Student: The surface this antibody Fv covers is a patch of loops, flanked by bits of helix and strand, on a GAF domain-containing protein from Pelagicoccus.

The target is: MNENYLPTDSSVLNDPKRLEAIANLGLFSEEVRKSLDGITERAAVRFNLPVSLVTAVLHDTQFFVSSYGLEAGWLADARGTPIEWSFCRFAVEERREFVVGVPGAEERVRGNPLVTEGLIGCYAGVPLISTSGNALGTLCVIGPKVRVFAEDEIQELKRLGEMAVREIERLAQLGN

The starting binder is: VH: EVQLVESGGGLVQPGGSLRLSCAASGFTSFLNAFHWVRQAPGKGLEWVAAISVYSGSTYYADSVKGRFTISADTSKNTAYLQMNSLRAEDTAVYYCSRYDYAEMTAVWGQGTLVTVSS VL: DIQMTQSPSSLSASVGDRVTITCRASQDIRNSLAWYQQKPGKAPKLLIYSASRLASGVPSRFSGSRSGTDFTLTISSLQPEDFATYYCQQSNSYPYTFGQGTKVEIK

Predicted structure:
């Protein structure tokens, strides 16, 4: 990150109840990943975009719980990013969709290395809200070109996000 | 137009060296990896090497490790394959390839022939 | 290394036939599977990426599917321009690996 991209002090990201809820859901298991892979594939296909992710947004990192369209390479090696590169953090902090059709025009992300290096040209993400009210992360779609996202597309992404939460919580209950 | 152009192929004796170039133009993402893939006459495709432009990490097929070195010059949007200690079994058409995420496709050059023969 | 086992190695078919080609990965590769078409003297052409997605400009008679580690390329009605060699490739992890190829010939 460049030194002028100041970190946002976020009580939401650092909330101990939220972080404990994420830890207790077993999000890092192979079983959760496999269950969510159908949802990330469906999102990428529905939007005709190359990438879809389910992310867990921690206080200092974001973790890729499920990914569609990422190839072996720099992102796959890390299994996530520092929080400073996260678009998903904004959906989590605000507890509503974060939709960026033109990242160069969005102040919060235009200096982001993923934007300046040409990897994110559009983004739409919806927060994954648990039944206990904790924002865990996002379901998102990513493409390399600017794009307008229609309201009905965002509503479909929200429905897919709700399915993802139901699968996460179902699997956590089975592990108990 | 998105394009990859290979150059540097030719005839070389066993034990010799050769350097291939892959010049890229028209890509909108600058971090996509470069890949080298080869095809021996009458044979299938064999992945050879890749370089991640973002991280600088390099990867090689076992058949070429220690003999081939992939590199990139980001200022010229060009990748190179330095091939040392060449063997007859390295005879192939060498293709350069990159993913084009903007068009949701892979782009290939037309290939450059390397012949290793005494 | 991930082995990609492609079958058949060759087949003969007529224009209008439905053709299927299969690829099996030696371990889980998620959806990181591509199908390529190659004609003699030409570079490979991407047909299918991410197991089931059509690449730009590829006719809808081509389709890809996945069941676990088994992947299938289908040509629903073979055309004269489809006589070629087809390869699968995994891109889940380095080293990337190709299947052995399937040559589709005129019957």
């Amino acid at each position: 990150m460049n030194e002028n991209y100041l970190p946002t002090d976020s009580s939401v990201l650092n909330d101990p109840k939220r972080l404990e809820a994420i830890a207790n859901l077993g999000l890092f298991s192979e079983e959760v990943r496999k269950s969510l892979d159908g949802i990330t594939e469906r999102a990428a296909v529905r939007f005709n975009l190359p990438v879809s992710l389910v992310t867990a947004v921690l206080h200092d990192t974001q973790f890729f719980v499920s990914s569609y369209g990422l190839e072996a390479g720099w992102l796959a090696d890390a299994r996530g990013t520092p929080i400073e590169w996260s678009f998903c953090r904004f959906a989590v902090e605000e507890r509503r969709e974060f939709v960026v059709g033109v990242p160069g025009a969005e102040e919060r992300v235009r200096g982001n290395p993923l934007v300046t290096e040409g990897l994110i040209g559009c983004y739409a993400g919806v927060p994954l809200i648990s039944t206990s009210g904790n924002a865990l992360g996002t379901l998102c779609v990513i493409g390399p070109k600017v794009r307008v996202f229609a309201e009905d597309e965002i509503q479909e992404l929200k429905r897919l996000g709700e399915m993802a939460v139901r699968e996460i919580e179902r699997l956590a209950q089975l592990g108990n | 137009e998105v394009q990859l152009v290979e150059s540097g192929g030719g005839l070389v004796q066993p034990g010799g060296s050769l350097r291939l170039s892959c010049a890229a133009s028209g890509f909108t993402s600058f971090l996509n990896a470069f890949h080298w893939v080869r095809q021996a006459p009458g044979k299938g495709l064999e992945w050879v090497a890749a370089i991640s432009v973002y991280s600088g990490s390099t990867y090689y097929a076992d058949s070429v490790k220690g003999r081939f070195t992939i590199s990139a010059d980001t200022s010229k949007n060009t990748a190179y394959l330095q091939m040392n200690s060449l063997r007859a079994e390295d005879t192939a058409v060498y293709y350069c390839s990159r993913y084009d995420y903007a068009e949701m496709t892979a782009v290939w050059g037309q290939g450059t022939l390397v012949t290793v023969s005494s | 290394d991930i082995q990609m086992t492609q079958s058949p190695s060759s087949l003969s078919a007529s224009v209008g036939d439905r053709v299927t080609i299969t690829c099996r990965a030696s371990q889980d590769i998620r959806n990181s599977l591509a199908w390529y078409q190659q004609k003699p003297g030409k570079a490979p052409k991407l047909l299918i990426y991410s197991a089931s997605r059509l690449a730009s400009g590829v006719p809808s008679r081509f389709s890809g599917s996945r069941s676990g580690t088994d992947f299938t390329l289908t040509i629903s009605s073979l055309q004269p321009e489809d006589f070629a060699t087809y390869y699968c490739q995994q891109s889940n992890s380095y080293p990337y690996t190709f299947g052995q190829g399937t040559k589709v010939e005129i019957k």

Tutor: Binder residues carry VH or VL and are numbered sequentially along each chain; unlabelled residues are the target's. Structures and binding effects alike are computed, not measured.

Student: In the first trial, is VL R53N a weaker or stronger partner for the target?

Tutor: Much weaker, the predictions say. The CDR-L2 arginine lies against V45 and hydrogen-bonds to N48 and the L49 backbone. Asparagine only grazes Y68, probably lacking the reach. A new bond from VL Y96 to the A72 backbone doesn't compensate.

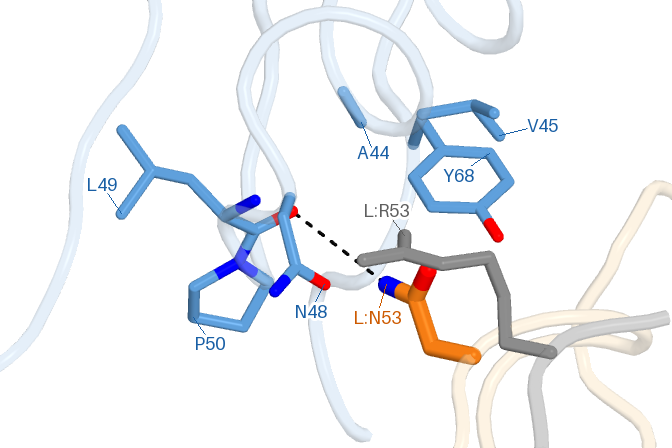
VL R53N near V45, N48 and L49, with the old side chain gray, the new one orange and target residues blue. The close-ups each come from a single predicted structure, whose polar contacts are dashed; the description keeps to bonds found in a majority of the models.

Student: Does VH Y54G/VL Y94F retain less affinity than the incumbent, our best design so far?

Tutor: Yes, it is predicted to retain less. Glycine removes the CDR-H2 ring resting on W85, while the CDR-L3 phenylalanine gains contact with D77. Lost aromatic packing is the likelier cause, though the mutations come together.

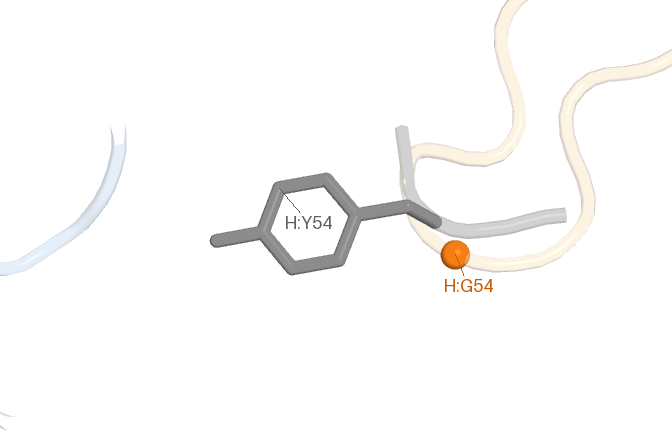
VH Y54G, with the old binder laid onto the new pose and no target residue close enough to draw.

Student: Does VH E103Y/VL S91Y push affinity up or down?

Tutor: Far down, in the model. Originally, VH E103 in CDR-H3 forms a salt bridge with K145, and VL S91 in CDR-L3 touches E71. The variant has no reliable pose, so lost charge pairing and crowding are only guesses.

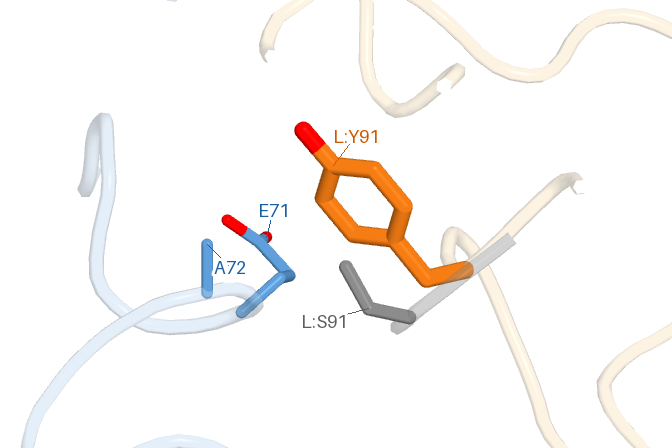
VL S91Y beside E71 and A72.

Student: Does VH E103D/VL Y96H bind more tightly?

Tutor: No, predicted binding is essentially unchanged. Aspartate keeps the K145 salt bridge, suggesting charge matters more than length here. In CDR-L3, histidine gives up only a glancing touch on E71.

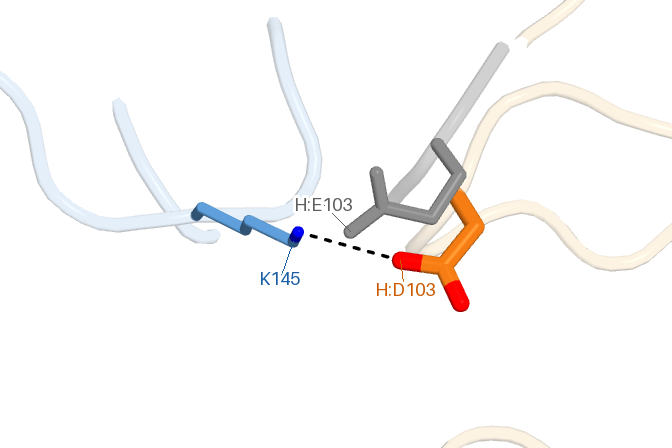
VH E103D beside K145.

Student: Is VH L31N/VL R53Y a weaker or stronger partner?

Tutor: Far weaker, by prediction. It replaces both the CDR-H1 leucine that packs against E117 and L119 and the arginine that bonds to N48 and L49. No trustworthy pose emerges, and I can't divide the blame.

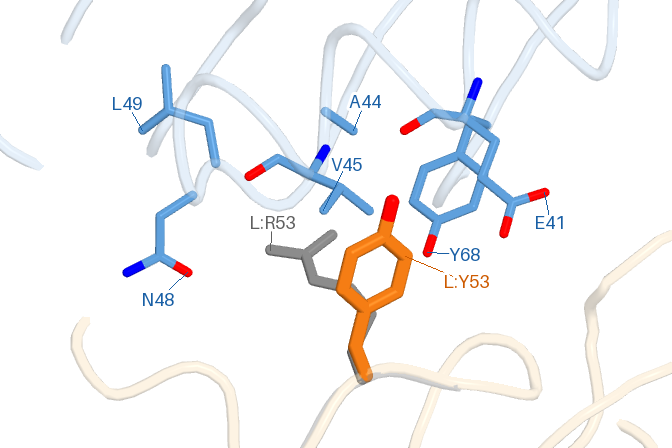
VL R53Y, laid onto the earlier design's pose, near V45, N48 and L49.

Student: Does VL R53D alone retain less affinity?

Tutor: Yes, far less is expected. Like asparagine, aspartate loses the arginine's contacts and just brushes Y68, despite new packing of VH S52 on W74 and VL Y94 on G73. The site seems to need a long, positive hydrogen-bond donor.

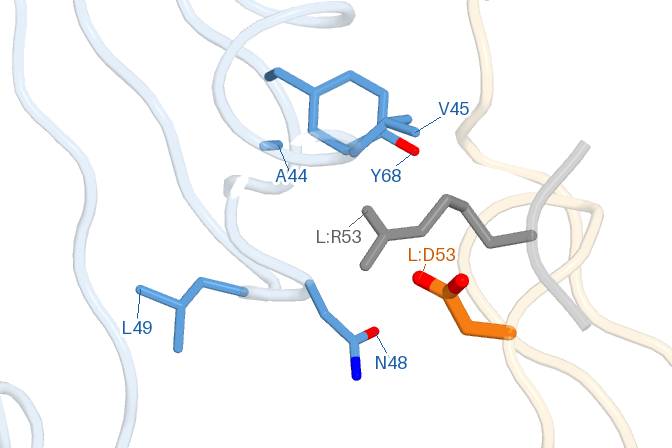
VL R53D near V45, N48, L49 and Y68.

Student: Which way does VH Y99F/VL Y94H push affinity?

Tutor: Neither way, the model suggests. At VH 99 in CDR-H3, neither ring makes steady contact. The histidine newly touches A72, without evident benefit, so the starting design still stands.

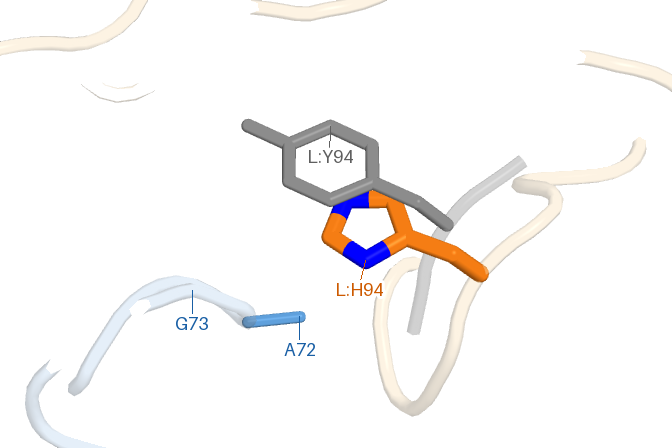
VL Y94H beside A72 and G73.

Student: Does VH Y101F/VL N31Y bind more tightly?

Tutor: Yes, it is predicted to, and it becomes the incumbent. The CDR-H3 tyrosine touches P50 and P144; phenylalanine adds V51, W74, L119 and G143, perhaps settling into this greasy pocket better without a hydroxyl. In CDR-L1, the new tyrosine trades a hydrogen bond with E41 for bonds to the backbone of S67, Y68 and G69, and extends its packing from Y68 to S67 and E71. Either mutation could account for the gain.

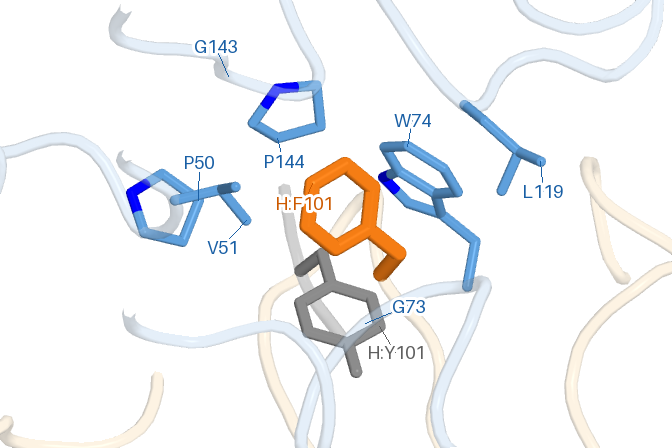
VH Y101F among P50, V51, W74, L119, G143 and P144.

Student: Is VH Y54T/Y59K a weaker or stronger partner than that?

Tutor: Weaker, as modelled. Threonine hardly reaches W85, where tyrosine covers both it and L75. Lysine, despite its complementary charge, loses the hydrogen bond VH Y59 makes to D77, and nearby VH S55 loses its own. New contacts elsewhere with W74 and D77 don't offset this.

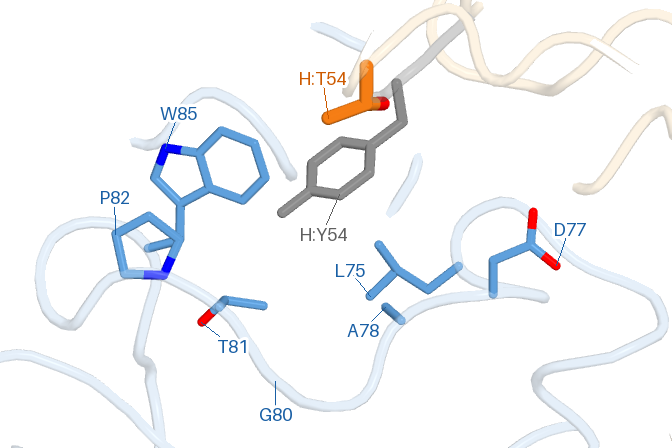
VH Y54T near L75, D77 and W85.

Student: Does VH F30S retain less affinity?

Tutor: No, it is predicted to hold more, and is carried forward. The CDR-H1 phenylalanine only skims E117, whereas serine hydrogen-bonds to it through both backbone and side chain. A small polar group apparently suits this acidic residue better.

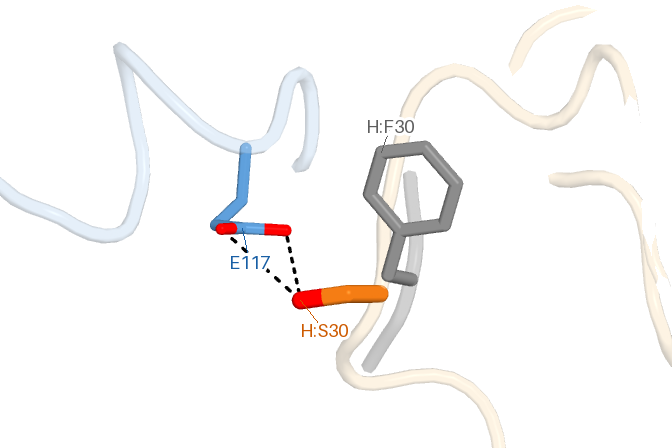
VH F30S beside E117.

Student: Does VH S29A/VL R30K send affinity up or down?

Tutor: Down, by prediction. Alanine, lacking a hydroxyl, loses serine's hydrogen bonds to E117 and its packing on L119. In CDR-L1, lysine loses arginine's salt bridge to D37 and bond to the S67 backbone, yet stays near the like-charged R33. Both losses may count, although VH L31 gains contact with W74.

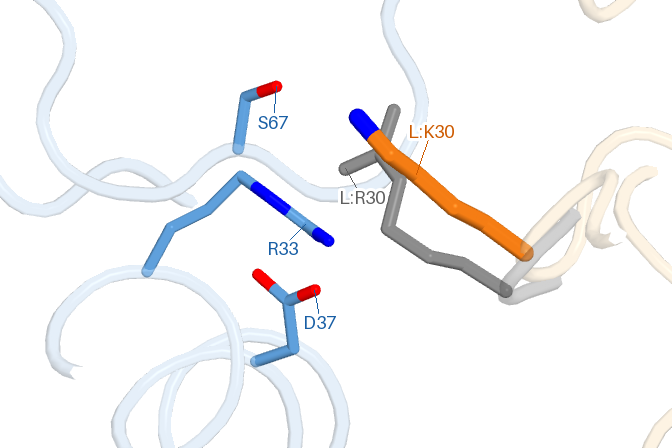
VL R30K near R33, D37 and S67.

Student: Does VH V53G/Y99W bind more tightly?

Tutor: Yes, modelled binding is tighter, making this the incumbent. Tyrosine by now touches A72; tryptophan spans A72 and G73 and hydrogen-bonds to the E71 backbone, though VH S29 slips off L119. Neither residue at VH 53 in CDR-H2 makes steady contact. The larger ring and its NH offer a plausible explanation, but glycine could help indirectly.

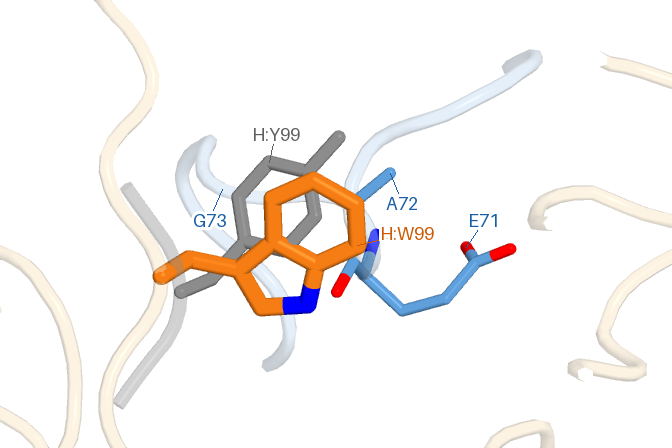
VH Y99W beside E71, A72 and G73.

Student: Is VH L31N/VL S32H a weaker or stronger partner?

Tutor: Much weaker, the predictions indicate. Leucine now nestles among L75, W85, E117 and L119, while polar asparagine only brushes W74 and E117. In CDR-L1, histidine loses serine's hydrogen bond to E71. Neighbours shift too: VH S29 loses its E117 bond, and VH Y54 trades L75 and the G80 backbone for W74. Both variants containing VH L31N fare badly, but neither isolates it.

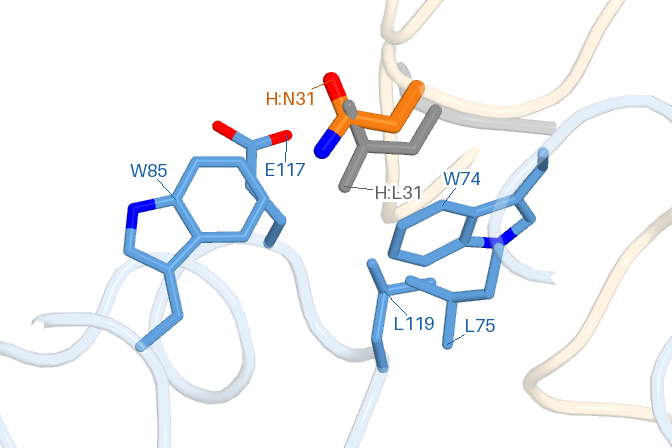
VH L31N near W74, L75, W85, E117 and L119.

Student: Does VH S55L/VL S32D retain less affinity?

Tutor: No, predicted affinity is about the same, so the incumbent stays. Leucine replaces a hydrogen bond to D77 with packing. Aspartate still touches E71 but swaps a hydrogen bond for like-charge proximity. The contacts don't explain why this is tolerated.

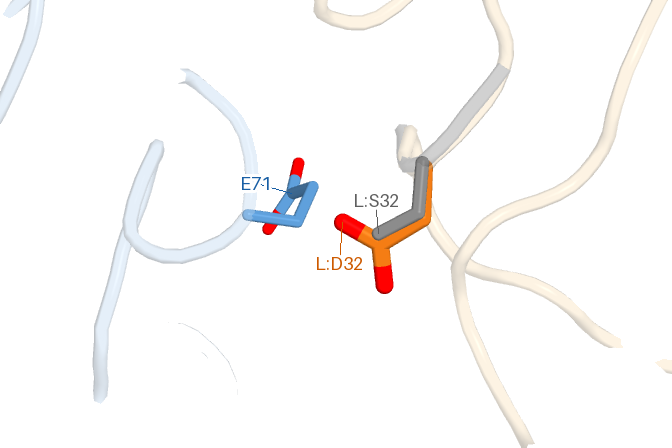
VL S32D beside E71.

Student: Which design is best overall?

Tutor: The one carrying VH F30S/V53G/Y99W/Y101F and VL N31Y. Its modelled interface is confident, and it is predicted to bind far better than the start.

Its sequence is: VH: EVQLVESGGGLVQPGGSLRLSCAASGFTSSLNAFHWVRQAPGKGLEWVAAISGYSGSTYYADSVKGRFTISADTSKNTAYLQMNSLRAEDTAVYYCSRWDFAEMTAVWGQGTLVTVSS VL: DIQMTQSPSSLSASVGDRVTITCRASQDIRYSLAWYQQKPGKAPKLLIYSASRLASGVPSRFSGSRSGTDFTLTISSLQPEDFATYYCQQSNSYPYTFGQGTKVEIK

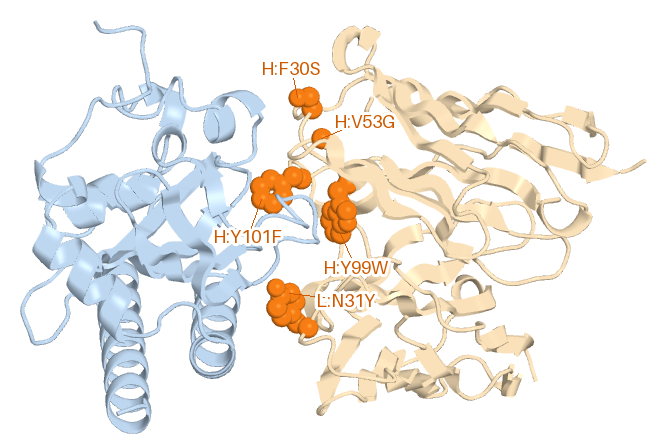
The final complex, with the target pale blue, the binder pale orange and side chains that differ from the start as orange spheres.

Student: So what does this target want from a binder?

Tutor: The predictions favor arginine at VL 53 for N48 and L49, and small hydroxyl side chains at VH 29 and 30 for E117. They favor hydrophobic packing from phenylalanine at VH 101 between P50, W74 and P144, and from VH L31 and VH Y54 against L75 and W85. Tryptophan at VH 99 and tyrosine at VL 31 supply rings that also bond to the backbone between S67 and E71. Keep an acid at VH 103 for K145, VH Y59 for D77 and arginine at VL 30.

Avoid shortening VL R53. With less certainty, since the evidence comes from paired mutations, avoid shrinking VH Y54, making VH L31 polar, or putting tyrosines at VH 103 and VL 91.